The target is the chemotaxis protein CheY from Sporomusaceae.

Its sequence: MAAKILICDDSMLVRKKLRDILEQWDCEVFEAKNGLEGVDFYQVHKPETVLMDIVMPELDGLESLKRIKEYDPNARVIMLSSSGTSAKLIEALKCGAADFIQKPYTKEQIAKAIGR

The starting minibinder: DPAARNRRFRVSLTVRNRSGRLFRITDTVVARQVEDADDLAVLFLQPIKEANEANPSIGISIRSLLRDPDFWRQFAAAARRILARIRALQ

Modelled complex:
């Protein structure tokens, strides 16, 4: 049974890299290109884990996390953070983000975060 | 000034796990990594996360830590000191 993983990142190259990594582990991967799409796709696909970038157009990762948690308090959302996002990462962790990975990340960090 | 931004600072904090046990976490940070206390706190979350993973009995709750005023007091003081010394070198 394939694990459902949602990737929320506005960079197509980042989403492709993450998909390539995840598909090595029998994962069914869904992609959202912005935070609003991420909230919609969470509700439609009910993924086991979300990899959520903080900086995105339309709706950023912190606001997307908050909306997802309002919909599903048990949602497992892992924040992908970069330089300049410390305050938003801290707030996301306070709001119930399950984990974080600082960019640049490795396959090993992604594997551990999704339980592989 | 590249030398100033590459300057290293040793930072220590004392954190309490869920059972009340105290742990001292020390790391070296590079000046270019720190613009404020939030940056310093995030840099220290990684070794705390790794400590929990290596020994689950450590059991430091990151969410509880981020809500603890003593944690923020330690990092706010350290960040102000580091930033002041960086400015003095420019």
């Amino acid at each position: 049974m394939a694990a459902k993983i949602l990737i929320c990142d506005d960079s197509m190259l980042v989403r492709k890299k993450l998909r390539d990594i995840l598909e090595q582990w029998d994962c069914e991967v869904f992609e959202a290109k912005n935070g609003l799409e991420g909230v919609d796709f969470y509700q439609v696909h009910k993924p086991e884990t979300v990899l959520m970038d903080i900086v995105m157009p339309e709706l950023d990762g912190l606001e997307s996390l908050k909306r997802i948690k309002e919909y599903d308090p048990n949602a497992r959302v892992i924040m992908l953070s970069s330089s300049g996002t410390s305050a938003k990462l801290i707030e996301a962790l306070k709001c119930g983000a399950a984990d974080f990975i600082q960019k640049p990340y490795t396959k090993e960090q992604i594997a551990k975060a999704i339980g592989r | 000034d590249p030398a100033a931004r590459n300057r290293r600072f040793r930072v220590s904090l004392t954190v309490r796990n869920r059972s009340g046990r105290l742990f001292r976490i020390t790391d070296t940070v590079v000046a270019r990594q720190v613009e404020d206390a939030d940056d310093l706190a995030v840099l220290f979350l990684q070794p705390i996360k790794e400590a929990n993973e290596a020994n689950p009995s450590i059991g430091i709750s990151i969410r509880s830590l981020l809500r603890d005023p003593d944690f923020w007091r330690q990092f706010a003081a350290a960040a102000r000191r580091i930033l002041a010394r960086i400015r003095a070198l420019q």

All structures and all effects of sequence changes described here are computed predictions, not measurements.

Trial 1 makes three mutations in the binder: D38->G, K49->Q and L66->Y. D38 rests against the target's I90, and L66 against I90, L93 and K94. K49 forms a salt bridge with the target's D99 and lies on F100, hydrogen bonding to its backbone. The predicted consequence is greatly weakened binding. The variant finds no reliable position on the target. Losing the charge pair could matter, as could fitting a bulky ring where leucine was, but we can't separate the effects.

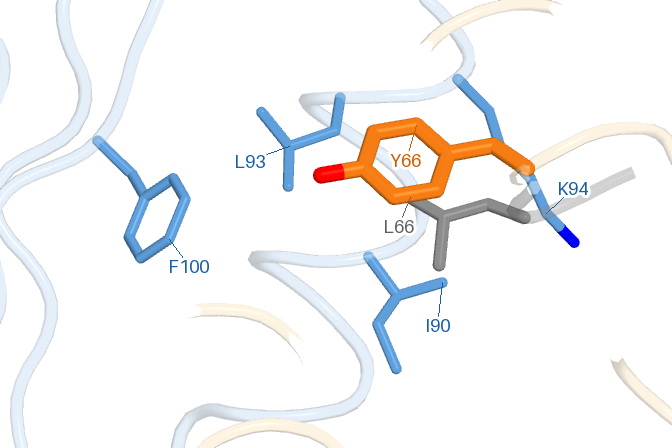
L66->Y overlaid on the earlier pose, with the old side chain gray, the new one orange, and target residues I90, L93, K94 and F100 blue. The close-ups each come from a single predicted structure, whose polar contacts are dashed; some don't hold up in repeat predictions, and the text doesn't count them.

Trial 2 is R67->Q, in the binder's third helix, where the arginine hydrogen bonds to the backbone of the target's K94. Computed binding strength seems higher than for the starting design. The glutamine only grazes K94, and the binder's L66 loses its contact with I90, so the contacts don't explain the gain. We carry Q67 forward.

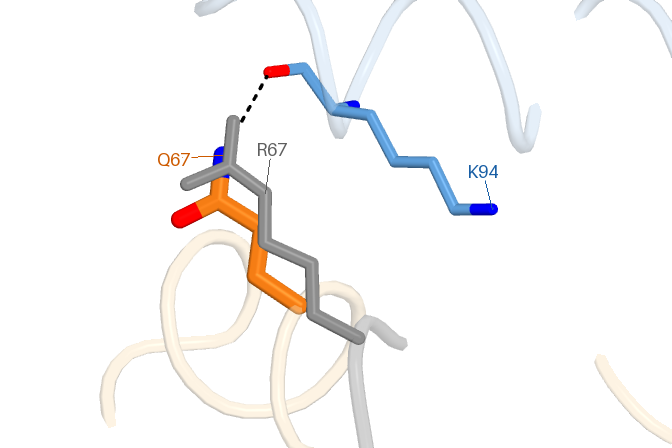
R67->Q beside the target's K94.

Trial 3 pairs D38->L with Q67->Y. D38, in the second helix, now sits against the target's S86, A87 and I90, while Q67 brushes K94. The modelled interface after these mutations is plausibly far less stable. No clear binding arrangement emerges. Both changes put a more hydrophobic group in place of a polar one, and either could be responsible.

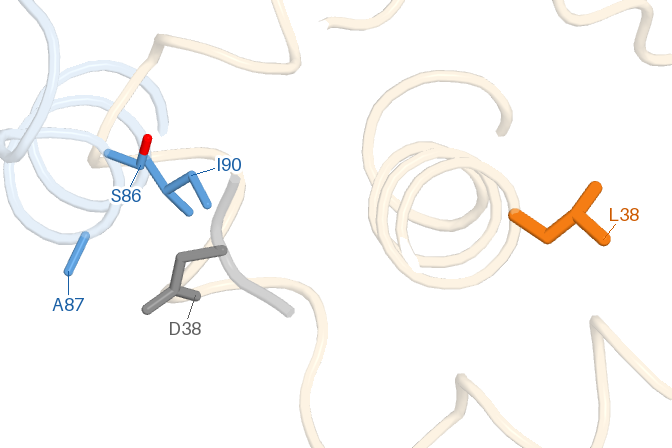
D38->L overlaid on the earlier pose, near the target's S86, A87 and I90.

Trial 4 brings F9->V in the binder's first strand, A37->G in its second helix and A76->S in its fourth. None of these positions has a lasting contact with the target. In the prediction, the variant looks like a worse binder than the best design so far. The new residues make no lasting contact either. Perhaps the binder's own fold suffers, since glycine tends to loosen a helix and valine fills less space than phenylalanine.

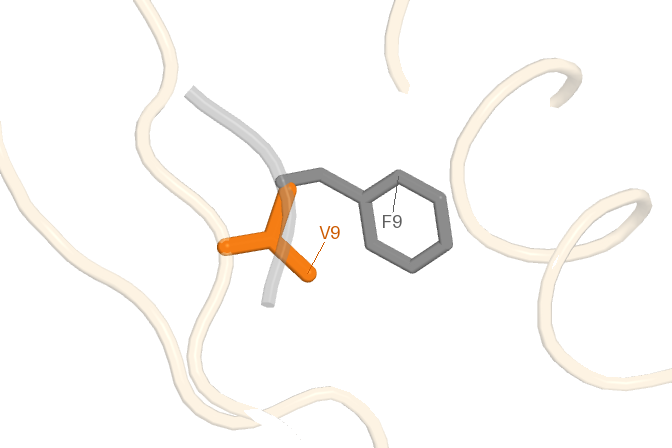
F9->V, with no target residue close enough to show.

Trial 5 is D39->T, at a second-helix aspartate that hydrogen bonds to the target's S86. What it produces is weaker predicted binding. The threonine scarcely reaches S86, and the hydrogen bond is gone. Threonine can make such bonds, so the likely lesson is that this one depends on the reach and geometry of aspartate.

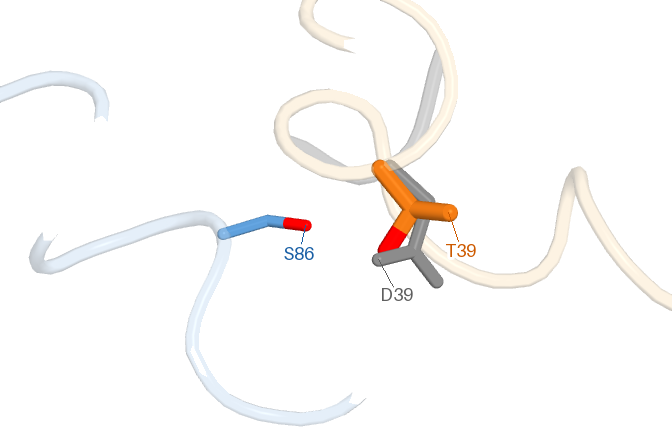
D39->T beside the target's S86.

Trial 6 combines D38->R with R63->W. D38 lies against the target's S86, A87 and I90. R63, in the third helix, leans on K94 and hydrogen bonds to its backbone. Modelled binding by this variant trails that of the best design so far. Tryptophan retains both interactions with K94, while the new arginine keeps A87 and I90 but loses S86. That casts some suspicion on the charge reversal at position 38, without isolating it.

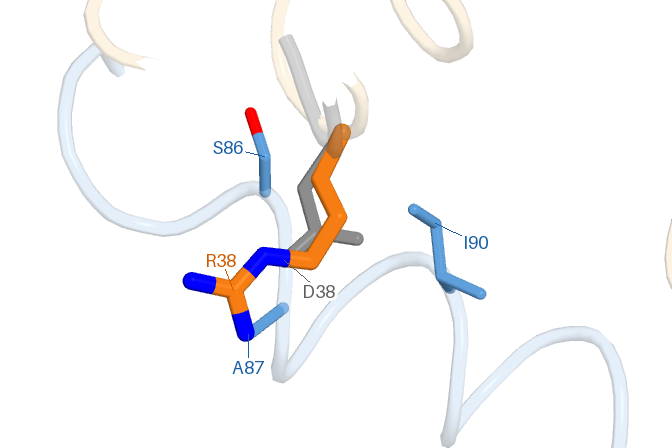
D38->R with the target's S86, A87 and I90.

Trial 7 makes D38->Q, D39->S and R63->Y, replacing both aspartates next to the target's S86 and the arginine on K94. The expected consequence is much weaker binding. The binder can't be placed with confidence, so there are no new contacts to read. Serine may miss the S86 hydrogen bond as threonine does, though the other mutations could contribute.

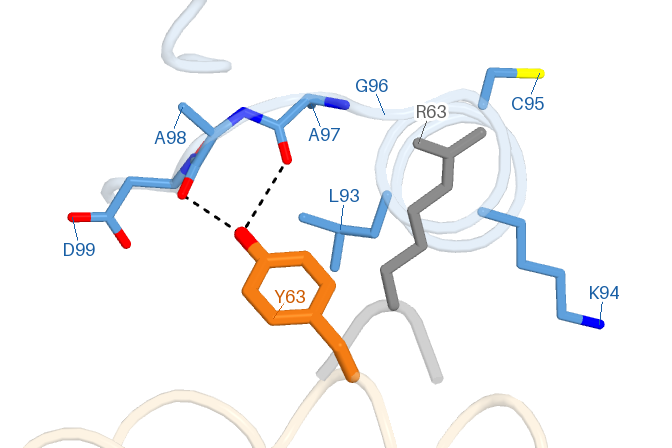
R63->Y with the target's residues L93 through D99.

Trial 8 introduces K49->W and I62->W. K49 pairs with the target's D99 and lies on F100, while I62, in the third helix, just skims L93 and F100. Predicted binding strength seems far lower than for the best design so far. The variant has no dependable pose. Tryptophan can't supply the charge that D99 pairs with, and two large rings may crowd the surface around F100.

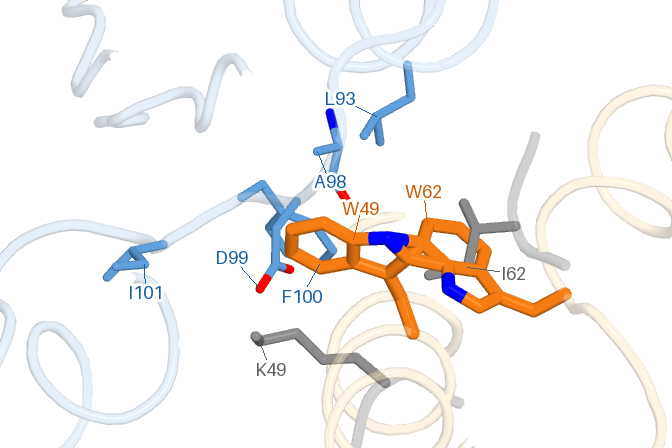
K49->W and I62->W overlaid on the earlier pose, near the target's L93, D99 and F100.

Trial 9 replaces prolines in the binder's first, second and fourth helices: P2->E, P47->A and P69->E. None is in steady contact with the target. The computed interface is plausibly more stable afterward. The new residues also stay off the target, and the binder's W72 loses its contact with I90, so the gain may come from within the binder. Proline lacks the backbone hydrogen that a helix uses for bonding, and replacing it could steady the fold. We keep all three mutations, without knowing which matters.

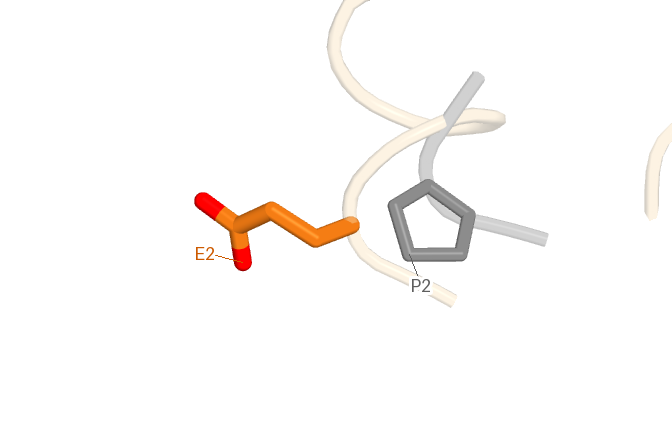
P2->E, with no target residue near enough to draw.

Trial 10 is S64->E, at a third-helix position with no regular target contact. The variant looks like neither a better nor a worse binder in the prediction. Glutamate finds no partner on the target, and the binder's E53 stops packing against K112 at no apparent cost. We stay with S64.

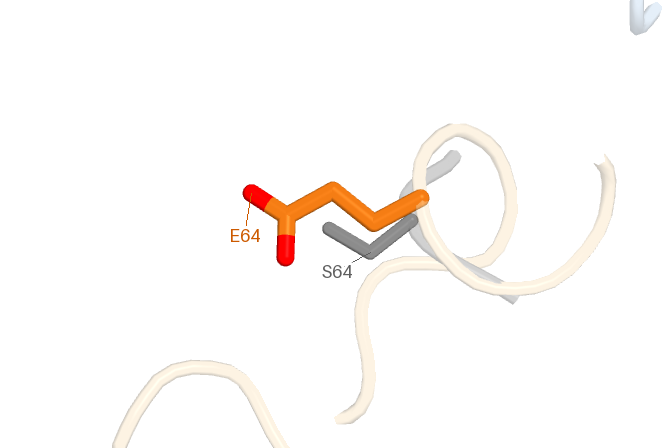
S64->E, with no target residue in close range.

Trial 11 makes D38->L alone. In the best design so far, this aspartate touches the target's S86 and A87. What the mutation produces is far weaker modelled binding. The binder no longer has a well-defined place on the target, and here we can attribute that to one change. Leucine is roughly aspartate's shape, which suggests that this spot needs the polarity or the negative charge.

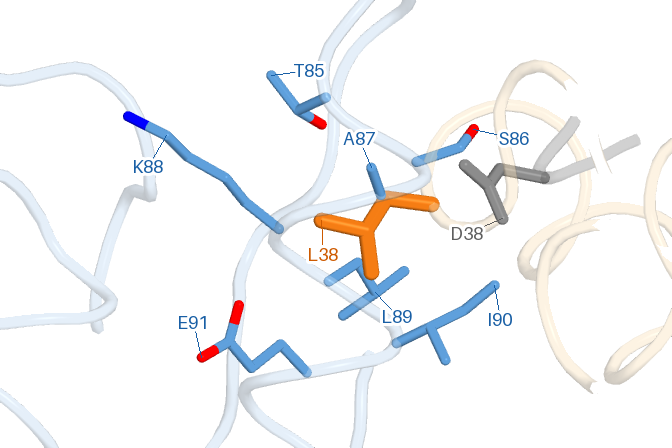
D38->L overlaid on the earlier pose, with the target's T85 through E91.

Trial 12 changes the second helix with L43->E and Q46->A. L43 lightly touches the target's Q102, and Q46 rests on F100. Predicted binding by the variant falls far behind that of the best design so far. Alanine still meets F100, while glutamate has no consistent target contact. So small a change in contacts doesn't account for so large a loss.

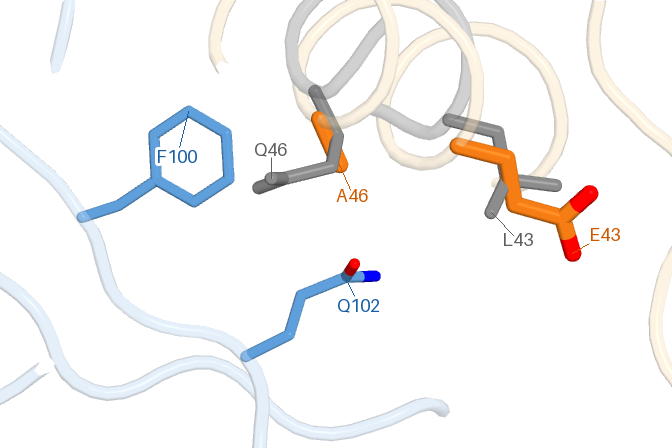
Q46->A and L43->E with the target's F100 and Q102.

Trial 13 brings together D39->L, E53->D and L66->I. D39 hydrogen bonds to the target's S86, E53 forms a salt bridge with K112, and L66 sits against L93 and K94. The computed consequence is sharply weakened binding. The salt bridge survives, isoleucine keeps leucine's partners, and the binder's W72 gains contact with I90 and K94. But L39 can't make the side-chain hydrogen bond and hardly meets S86. That echoes trial 5 and probably explains part of the loss.

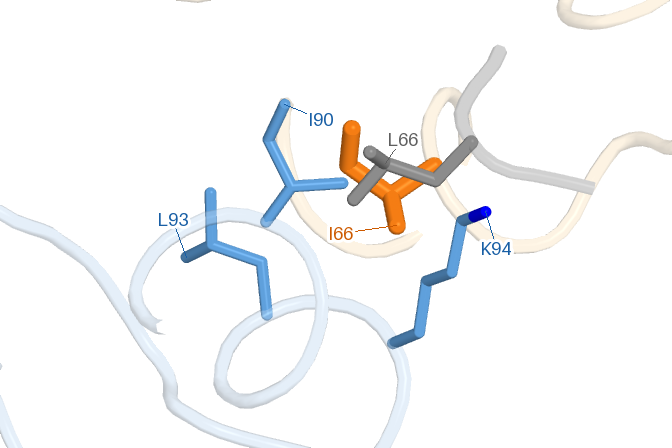
L66->I with the target's I90, L93 and K94.

Trial 14 pairs Q46->A with I58->V. Q46 lies on the target's F100, and I58 is in a loop without sustained target contact. Expected binding strength seems level with the best design so far, so neither mutation is kept. Alanine again reaches F100, while the binder's E53 loses its packing on K112. Since Q46->A is tolerated here, L43->E becomes the likelier cause of the loss in trial 12, perhaps by disturbing the binder's own packing.

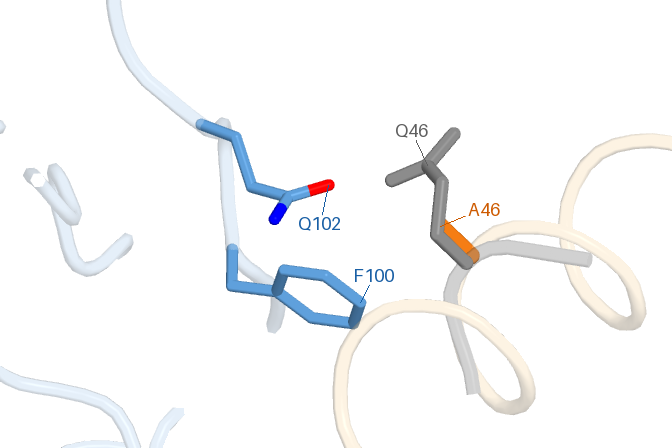
Q46->A with the target's F100 and Q102.

Trial 15 exchanges one acid for the other at two sites, D39->E and E53->D. Their target partners are S86 and K112, respectively. The predicted interface is plausibly less stable. The longer E39 loses the hydrogen bond and only brushes S86. The shorter D53 touches K112 without a salt bridge, although it manages one in trial 13. The charges are unchanged, so side-chain length appears to matter at one or both sites.

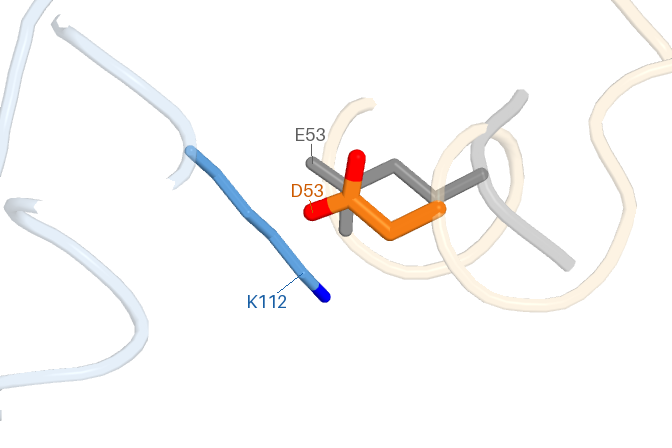
E53->D beside the target's K112.

Trial 16 makes A41->L and L66->V. A41, in the second helix, touches the target's I90, and L66 lies against L93 and K94. As modelled, the variant looks like a poorer binder than the best design so far. Both new residues keep those partners, while the binder's R63 gains G96 and its W72 gains I90 and K94. Added contacts evidently don't guarantee improvement. Valine may fill the space less well and suit a helix less than leucine does, but its effect isn't isolated.

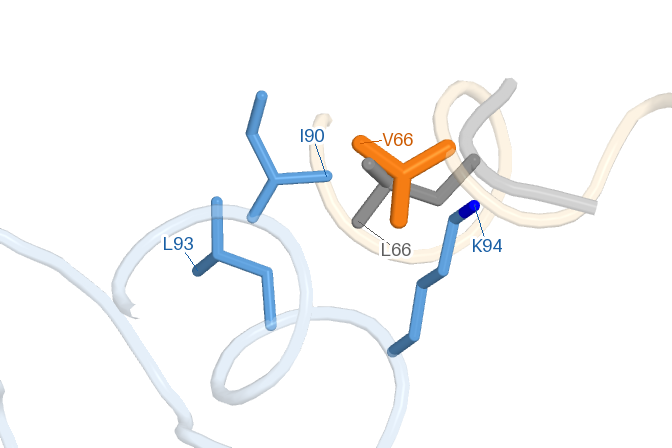
L66->V with the target's I90, L93 and K94.

Trial 17 puts D38->Y, V42->L and Q46->F along one face of the second helix. D38 meets the target's S86 and A87, V42 nestles among S86, L89, I90 and Q102, and Q46 rests on F100. What these produce is much weaker computed binding. No convincing complex forms. Three larger side chains may hold the helix off the target, and trial 11 shows that replacing D38 can be costly by itself.

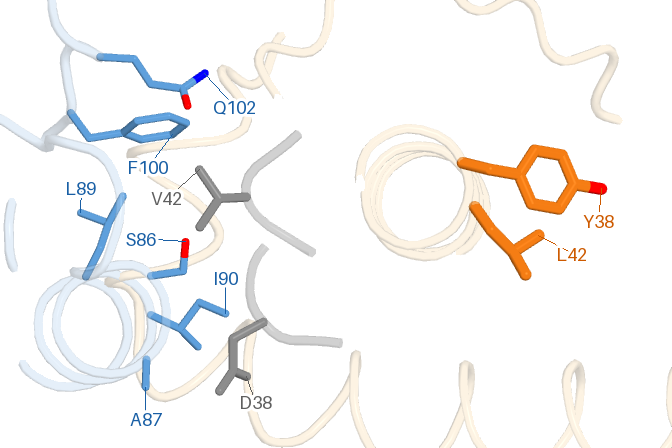
V42->L and D38->Y overlaid on the earlier pose, near the target's S86, A87, L89, I90, F100 and Q102.

Trial 18 combines L45->I, K49->D and L66->N. L45 and K49 both lie on the target's F100, K49 also bonds to that residue's backbone and to D99, and L66 covers L93 and K94. Binding by this variant is predicted to trail the best design so far by a wide margin. Its placement on the target is uncertain. Aspartate would be expected to repel D99, and asparagine is a poor match for the hydrophobic L93, though we can't apportion the loss.

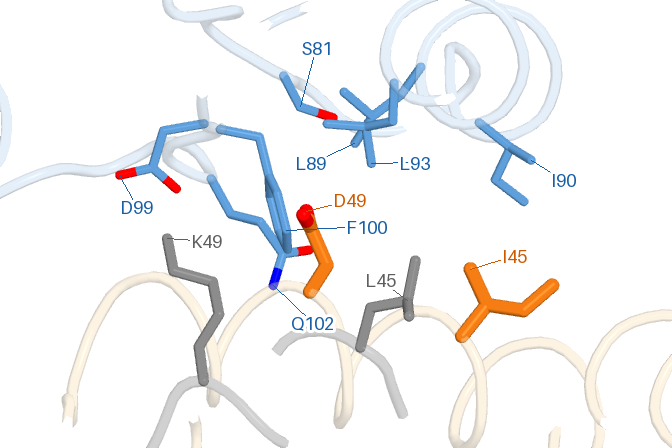
K49->D and L45->I overlaid on the earlier pose, with target residues including L89, L93, D99 and F100.

Trial 19 pairs A41->M with I58->L. A41 touches the target's I90, while the loop residue I58 has no steady partner there. The predicted consequence is strengthened binding. Methionine stays against I90, L58 remains off the target, and the binder's R63 picks up G96. A flexible, unbranched side chain may fit I90 better than alanine or the leucine of trial 16, but the loop change could also be helping. We keep both mutations.

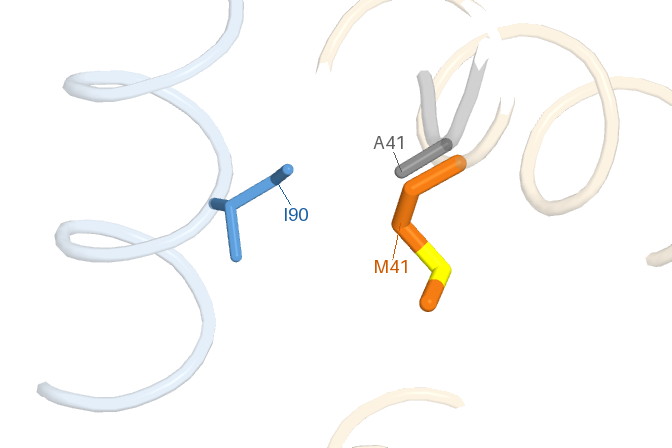
A41->M beside the target's I90.

That gives us the best design overall, which carries P2->E, A41->M, P47->A, I58->L, R67->Q and P69->E. It is predicted to bind far better than the starting design, and its interface is modelled with confidence.

Its sequence: DEAARNRRFRVSLTVRNRSGRLFRITDTVVARQVEDADDLMVLFLQAIKEANEANPSLGISIRSLLQDEDFWRQFAAAARRILARIRALQ

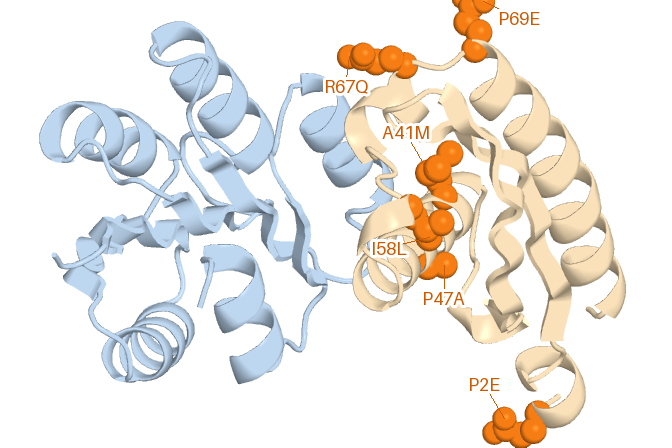
The whole final complex, with the target pale blue, the binder pale orange, and side chains that differ from the start as orange spheres.

So what does this target want from a binder? The predictions favor a hydrophobic center flanked by precisely placed polar groups, mostly on the binder's second helix. In the center, M41, V42, L45 and L66 cover the target's L89, I90, L93 and F100, with R63 and W72 alongside on G96 and K94. At one end, the predictions favor aspartate at binder positions 38 and 39, next to the target's S86, and single mutations support both choices. At the other, they favor a positive K49 facing the target's D99 and a negative E53 long enough to reach K112, though that evidence comes from combined mutations.

The predictions also favor glutamine over arginine at position 67 and, taken as a group, replacing the prolines at 2, 47 and 69. What they most clearly advise against is replacing either aspartate. More tentatively, avoid removing the charge at 49, adding one at 43, crowding the interface with aromatic rings, or exchanging the leucine at 66.